Scientist: The target is actin-related protein 2/3 complex subunit 5 from Chromadorea: MSKNMQNTSYRKLDVDSFDPEQYDENDETVDTPGLGPDERAVQGFLSSNRLEDALHAALLSPPLKTKDQNVKDRATQLVTKVLQSFKNAEIEATVQKLSIEESDILMKYVYKSMEIGADAAVCQSLLAWHAQLVAKFGHGAIMRVFSGRQRL

The starting nanobody, numbered sequentially like the target, is: QVQLQESGGGLVQAGGSLRLSCAASGRTFGINYMGWFRQAPGKEREFVAAVYRSGDFTYNADSVKGRFTISRDNAKNTVSLQMNSLKPEDTAVYYCAALRRELDTGDQTMYWGQGTQVTVSS

In silico complex, binder last:
Amino acid sequence: MSKNMQNTSYRKLDVDSFDPEQYDENDETVDTPGLGPDERAVQGFLSSNRLEDALHAALLSPPLKTKDQNVKDRATQLVTKVLQSFKNAEIEATVQKLSIEESDILMKYVYKSMEIGADAAVCQSLLAWHAQLVAKFGHGAIMRVFSGRQRL
Amino acid sequence: QVQLQESGGGLVQAGGSLRLSCAASGRTFGINYMGWFRQAPGKEREFVAAVYRSGDFTYNADSVKGRFTISRDNAKNTVSLQMNSLKPEDTAVYYCAALRRELDTGDQTMYWGQGTQVTVSS
Repeated sequence: MSKNMQNTSYRKLDVDSFDPEQYDENDETVDTPGLGPDERAVQGFLSSNRLEDALHAALLSPPLKTKDQNVKDRATQLVTKVLQSFKNAEIEATVQKLSIEESDILMKYVYKSMEIGADAAVCQSLLAWHAQLVAKFGHGAIMRVFSGRQRL
Repeated sequence: QVQLQESGGGLVQAGGSLRLSCAASGRTFGINYMGWFRQAPGKEREFVAAVYRSGDFTYNADSVKGRFTISRDNAKNTVSLQMNSLKPEDTAVYYCAALRRELDTGDQTMYWGQGTQVTVSS
């Protein structure tokens, strides 16, 4: 059955109300963007003192494509909390176990958390992690973070 | 042990500029980061800027991005903070910091200067 053109008047209203920002958000949703790590899983690992498991879980599903800044900020806060749970002596060994993909994601979180203007204790932890990531993965890890356009 | 000495603080009018400097002495081998933090009355000490030992990577807090520029001279073990377009909200004690990696344990320790007062009048 051919579509009657009377739906066209409704379509004009729908089109006029169609926000390009809404359309872009729908496209990102269709691409199944990460909505951040599973906070209950991460907190469960932290409460059980399974710090490496907590970190791996915290690095999953990074909210890089979503436009929801609250989701991005919550993910950054959660990763930052996990990083602070490590003792400085544990950082190097933990970094040795990270994949290049995990390290790139972690670098993005470290950069974002520093930009927020974290307190001194948080920044000490963040800088310690960054130094170890650069030591293992080299200058390329820095360049990959800056060449990527997706942000937290 | 690392000792940090700040200089260059003072009183400046809003919109003005000031340059802070910090010299590191003692066991300076292994300093991966040098940077600046600040503490306003009644607030916690907060991050301002940091620079990696290579000089080619910097962090800046959002509150100072575009106004403050950090640089590092490894030959002199100094870090500098050029502060432009100063606002009354930038009034604080500014602390130099250095993050040093211990060779034998791998531990990373943050060392602090005594601080220098920056006061921005309206």

Colleague: All structures and outcomes here come from computation, not from experiment.

Scientist: Suppose the nanobody carries Y52S, F57V and Q108M. Does it become a poorer binder?

Colleague: Yes, a far poorer one, by prediction. In the parent's CDR2, Y52 rests on target V134, and F57 on target H130, I142 and F146. In CDR3, Q108 hydrogen-bonds with target N88 and A128. The mutant cannot be placed reliably. Shrinking both aromatics plausibly removes hydrophobic contact, but no mutation can be blamed individually.

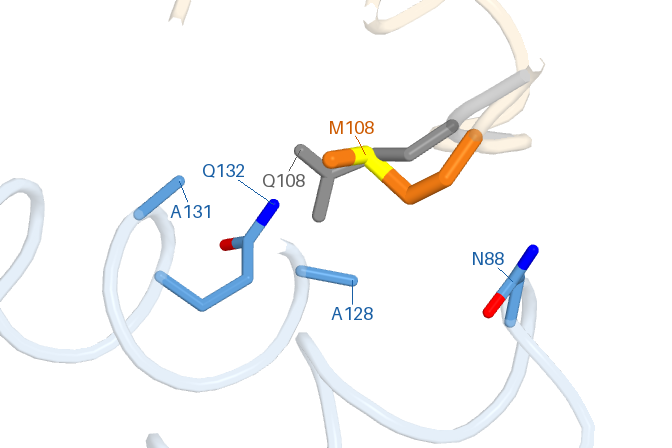
Q108M laid onto the parent's pose, with the old side chain gray, the new one orange and target N88, A128, A131 and Q132 blue. Dashes in these pictures mark polar contacts in a single prediction; the text follows the consensus of the predictions, so the two can differ.

Scientist: What is the verdict on Y33W, D56Y and D107H: tighter, looser or the same?

Colleague: Much looser in the prediction, with no dependable pose. The parent's Y33, in CDR1, lies against target L127 and H130 and hydrogen-bonds to the latter. Tryptophan is bulkier and lacks the hydroxyl, so it may not fit. Binder D56 only grazes target H139, and D107 target N88 and A89, though their replacement could matter too.

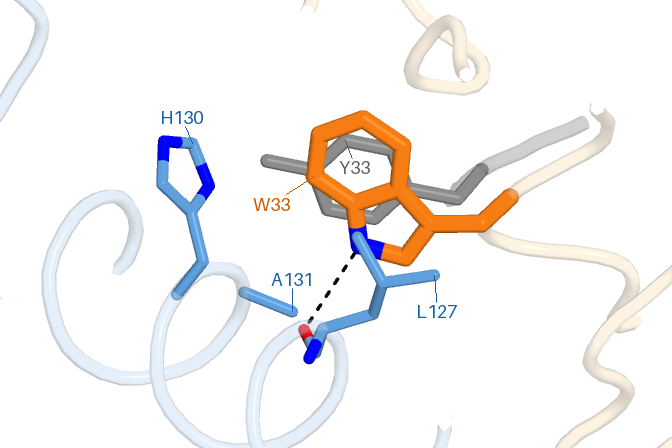
Y33W beside target L127, H130 and A131.

Scientist: How do N32Q, F57I and T105S affect the bound state?

Colleague: They are predicted to stabilise it, and this mutant becomes the parent. Binder Q32 touches target A131 as N32 did, and position 105 has no lasting contact either way. Binder I57 keeps target I142 but gives up H130 and F146. Elsewhere, binder Y59 loses target L127, and binder E44 is no longer near the like-charged target D119. Less repulsion might help, but the contacts don't clearly explain the gain or single out a mutation.

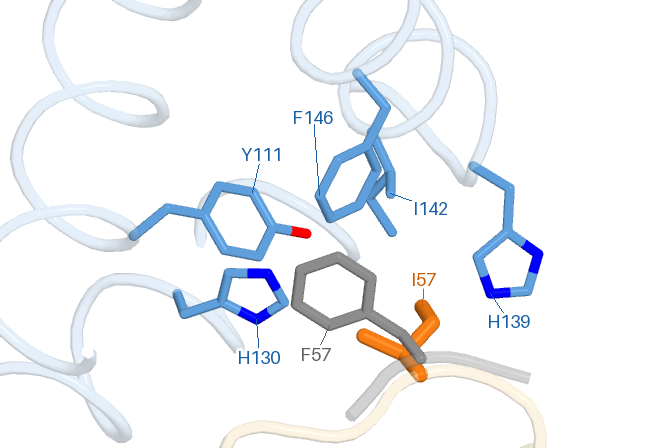
F57I among target Y111, H130, H139, I142 and F146.

Scientist: I only have budget for mutants that improve binding. Does Y52W with S54L and Y59S qualify?

Colleague: It doesn't; predicted binding drops sharply, and no credible pose emerges. The parent's Y59, in CDR2, sits against target Y111, M114 and H130 and hydrogen-bonds to H130. Serine is probably too short to do that. Tryptophan may also crowd target V134, while binder S54 only skims target H139. These effects can't be separated.

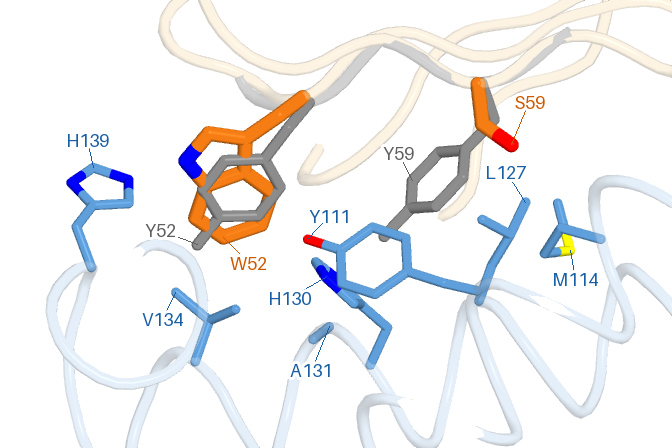
Y59S and Y52W laid onto the parent's pose, near target Y111, M114, H130 and V134.

Scientist: Would a mutant with I57H, D107E and Q108F be a stronger or weaker candidate?

Colleague: Much weaker, the model suggests. Binder H57 still meets target I142, and E107 presses more closely on target A89. Binder F108 keeps the backbone hydrogen bond to target N88, loses the bond to A128, and spreads over N88, A128, A131 and Q132, while binder L99 loses A128. Contact is largely kept or extended, so it doesn't account for the drop.

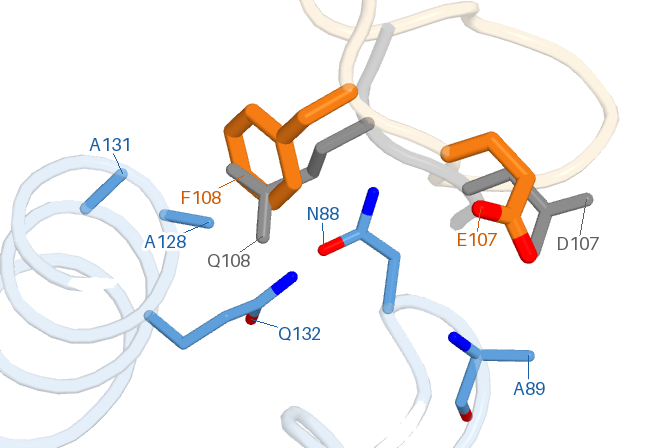
Q108F and D107E beside target N88, A89, A128, A131 and Q132.

Scientist: We are deciding what to keep. Should I57F with Y59H and L99E bind worse than the parent?

Colleague: Yes, it is predicted to be far worse, with no trustworthy placement. Phenylalanine at binder position 57 was compatible with a pose at the start, so I suspect the others. Histidine offers less surface than Y59 to target Y111 and M114, and L99E puts a charge where CDR3 meets the nonpolar target L127.

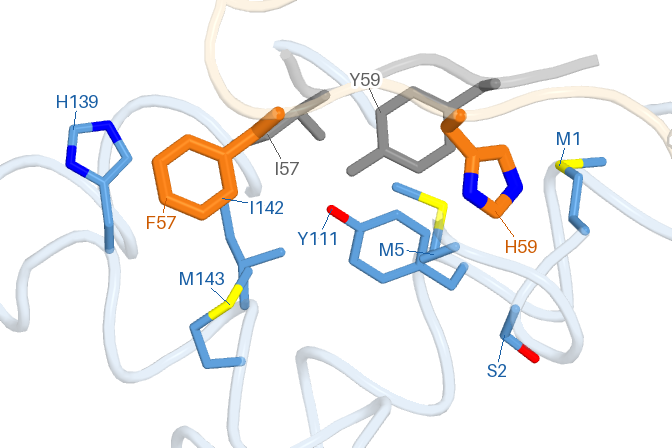
Y59H and I57F with target residues including Y111, H139, I142 and M143.

Scientist: Suppose Q108F is the only mutation. Is that a poorer binder?

Colleague: No, a better one by prediction, and it becomes the parent. The backbone hydrogen bond to target N88 survives, as it needs no particular side chain. Glutamine's bond to the backbone of target A128 goes, as does binder L99's contact there, but the ring covers target N88, A128, A131 and Q132. Burying that broad patch apparently outweighs the losses. The earlier triple mutant's drop therefore points to I57H, D107E or the combination.

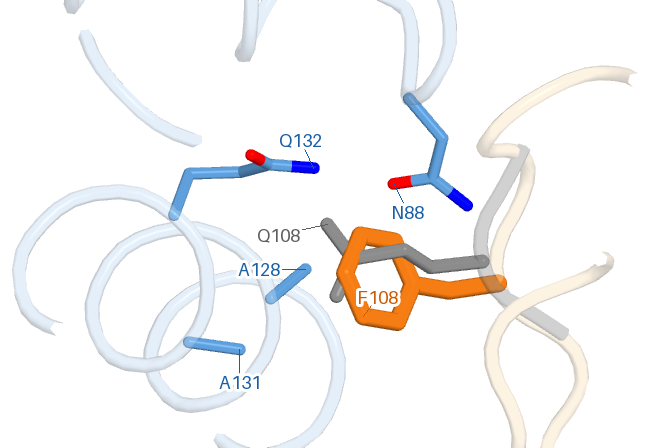
Q108F against target N88, A128, A131 and Q132.

Scientist: Tighter, looser or the same for Q32Y, Y33R and D56A?

Colleague: Far looser, as modelled, and the pose is uncertain. The parent's Y33 now touches target L127, H130 and A131, hydrogen-bonding to H130 and the backbone of A131. Flexible, charged arginine seems a poor substitute for that ring. The mutant also adds bulk beside target A131 and removes an acid near target H139, so the cause stays open.

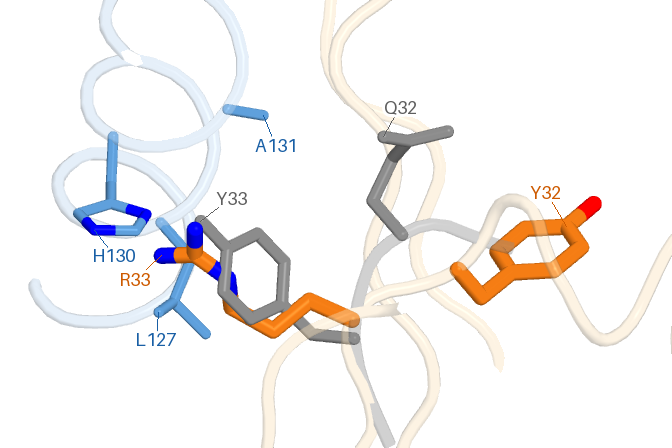
Y33R and Q32Y laid onto the parent's pose, by target L127, H130 and A131.

Scientist: What does F108L do to the bound state?

Colleague: It strongly destabilises the predicted complex. Leucine keeps the backbone bond to target N88 and contact with A128, but no longer lies against N88, A131 or Q132. Binder L99 loses target Q124, and a backbone bond gained between binder R45 and target A120 doesn't compensate. Hydrophobicity alone seems insufficient; the site appears to favor a broad, flat ring.

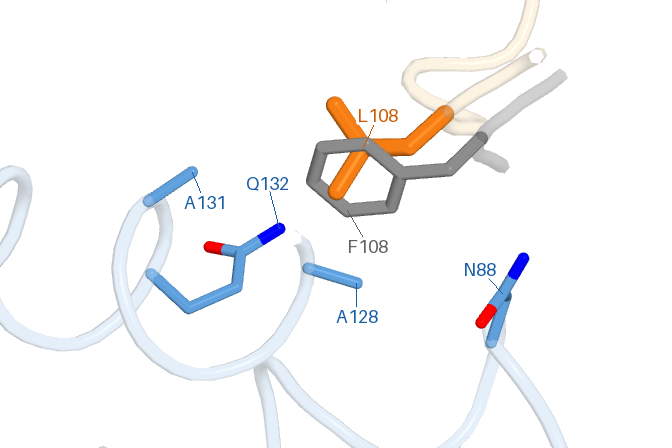
F108L beside target N88, A128, A131 and Q132.

Scientist: Does A50S with R101N and D107F earn a place in my budget?

Colleague: No; computed binding falls steeply, without a convincing pose. Neutral asparagine cannot reproduce the salt bridge from the parent's R101, in CDR3, to target E92. That is a plausible cause, though not isolated. Binder A50 only brushes target L127, and D107 target N88 and A89, but a new hydroxyl or large ring could disturb either spot.

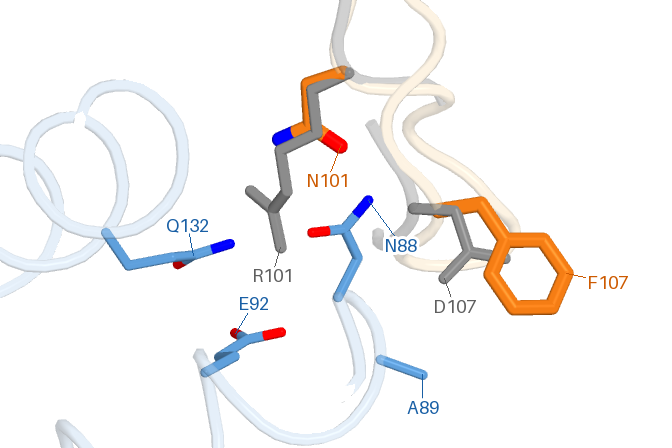
D107F and R101N laid onto the parent's pose, near target N88, A89, E92 and Q132.

Scientist: Is Y33H with L99V and D107T a stronger or weaker candidate?

Colleague: Much weaker, the prediction says, with no settled pose. Histidine may not reach the hydrogen-bond partners of binder Y33, and valine may fall short of target Q124 and L127, which L99 touches. Binder D107's light contact changes too, so the blame can't be assigned.

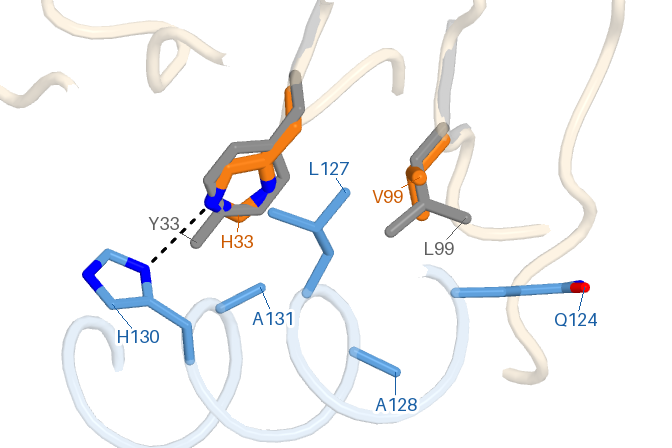
Y33H and L99V near target Q124, L127, A128, H130 and A131.

Scientist: Should L99P bind worse than the parent?

Colleague: Yes, far worse in the model, which finds no reliable pose. Proline lacks leucine's reach toward target Q124 and L127, and it also restricts the backbone and removes its amide hydrogen. Either lost packing or a distorted CDR3 could be responsible.

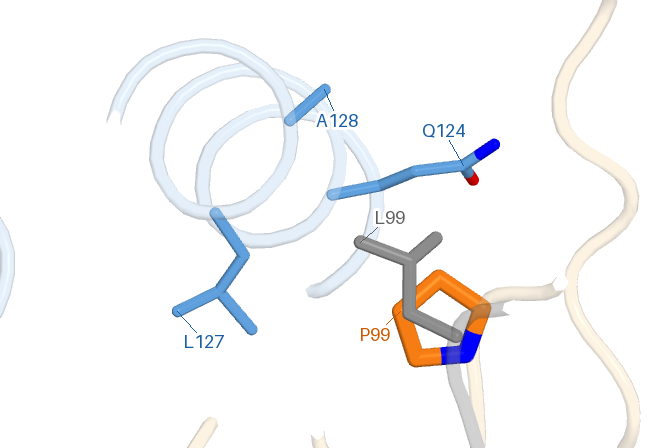
L99P laid onto the parent's pose, beside target Q124, L127 and A128.

Scientist: Suppose we make just I57H. Does the nanobody become a poorer binder?

Colleague: Yes, it is expected to be much poorer. The parent's I57 nestles against target H139 and I142, while histidine keeps only I142. A polar ring probably suits this neighbor less than a nonpolar side chain does. This could also explain the drop when I57H accompanied Q108F, although D107E's share is unknown.

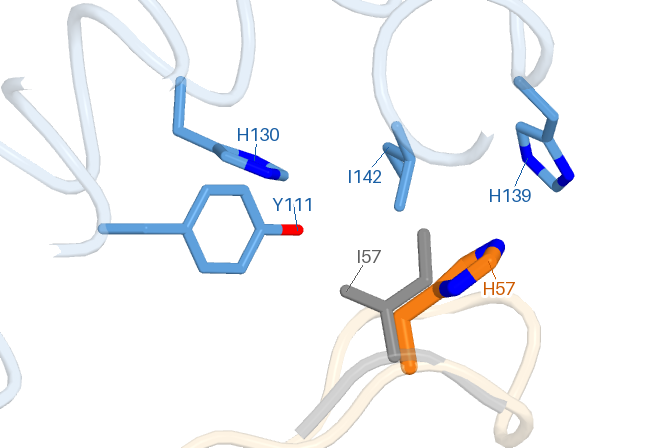
I57H among target Y111, H130, H139 and I142.

Scientist: And the verdict on F108Y: tighter, looser or the same?

Colleague: About the same predicted binding, so the parent keeps F108. Tyrosine still covers target N88, A128 and A131 and retains the backbone bond to N88. It adds a hydrogen bond with target Q124 and trades packing on Q132 for a hydrogen bond. Those bonds may merely repay the cost of taking polar groups out of water.

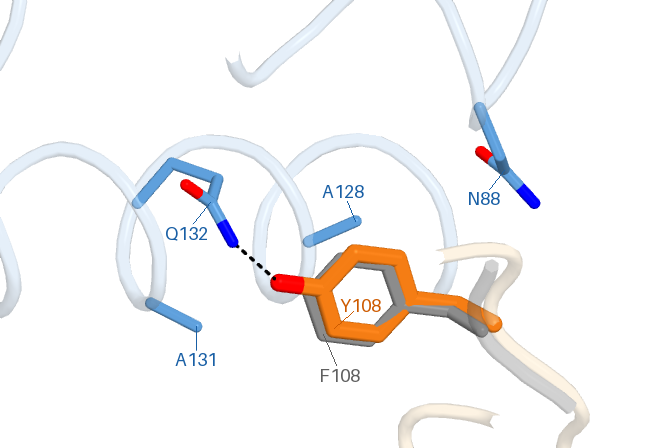
F108Y against target N88, A128, A131 and Q132.

Scientist: How would you characterise the impact of D56H on the bound state?

Colleague: It is greatly destabilised in the prediction. Binder D56, in CDR2, has only a glancing contact with target H139, and histidine makes no persistent one. So small a change hardly explains the result. The aspartate might offer a favorable charge or support the loop's shape.

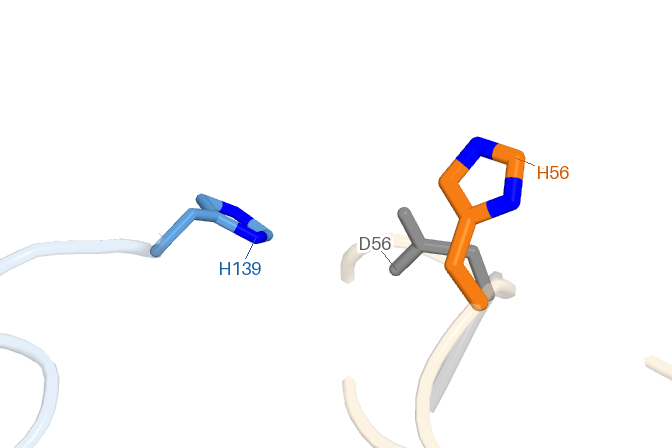
D56H near target H139.

Scientist: Which design is best overall?

Colleague: The one carrying N32Q, F57I, T105S and Q108F. It is predicted to bind far better than the starting nanobody, with moderate confidence in the modelled interface.

Its sequence is: QVQLQESGGGLVQAGGSLRLSCAASGRTFGIQYMGWFRQAPGKEREFVAAVYRSGDITYNADSVKGRFTISRDNAKNTVSLQMNSLKPEDTAVYYCAALRRELDSGDFTMYWGQGTQVTVSS

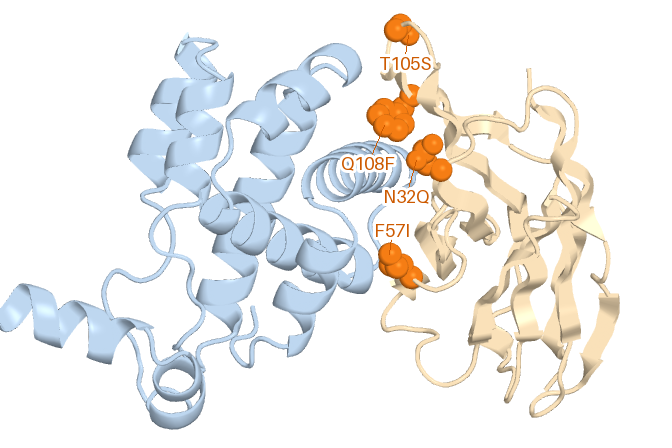
The final complex, with the target pale blue, the binder pale orange and side chains that differ from the start as orange spheres.

Scientist: So what does this target want from a binder?

Colleague: The predictions favor nonpolar and aromatic cover of its mostly helical surface. Single mutations give the clearest guidance: phenylalanine or tyrosine at binder position 108 over target N88, A128 and A131, isoleucine rather than histidine at 57 against target I142, leucine rather than proline at 99 against target L127, and aspartate rather than histidine at 56.

They also favor keeping binder Y33 and Y59 around target H130, Y52 on target V134, and R101 paired with target E92, though these were only changed in combinations. In the framework, never mutated here, binder F37, F47 and W112 share a patch formed by target M114, A120 and C123, while binder K65 pairs with target E115. The changes to avoid, on these predictions, are shrinking the ring at 108, putting polar groups at hydrophobic contacts, and assuming that a lightly touching residue is free to change.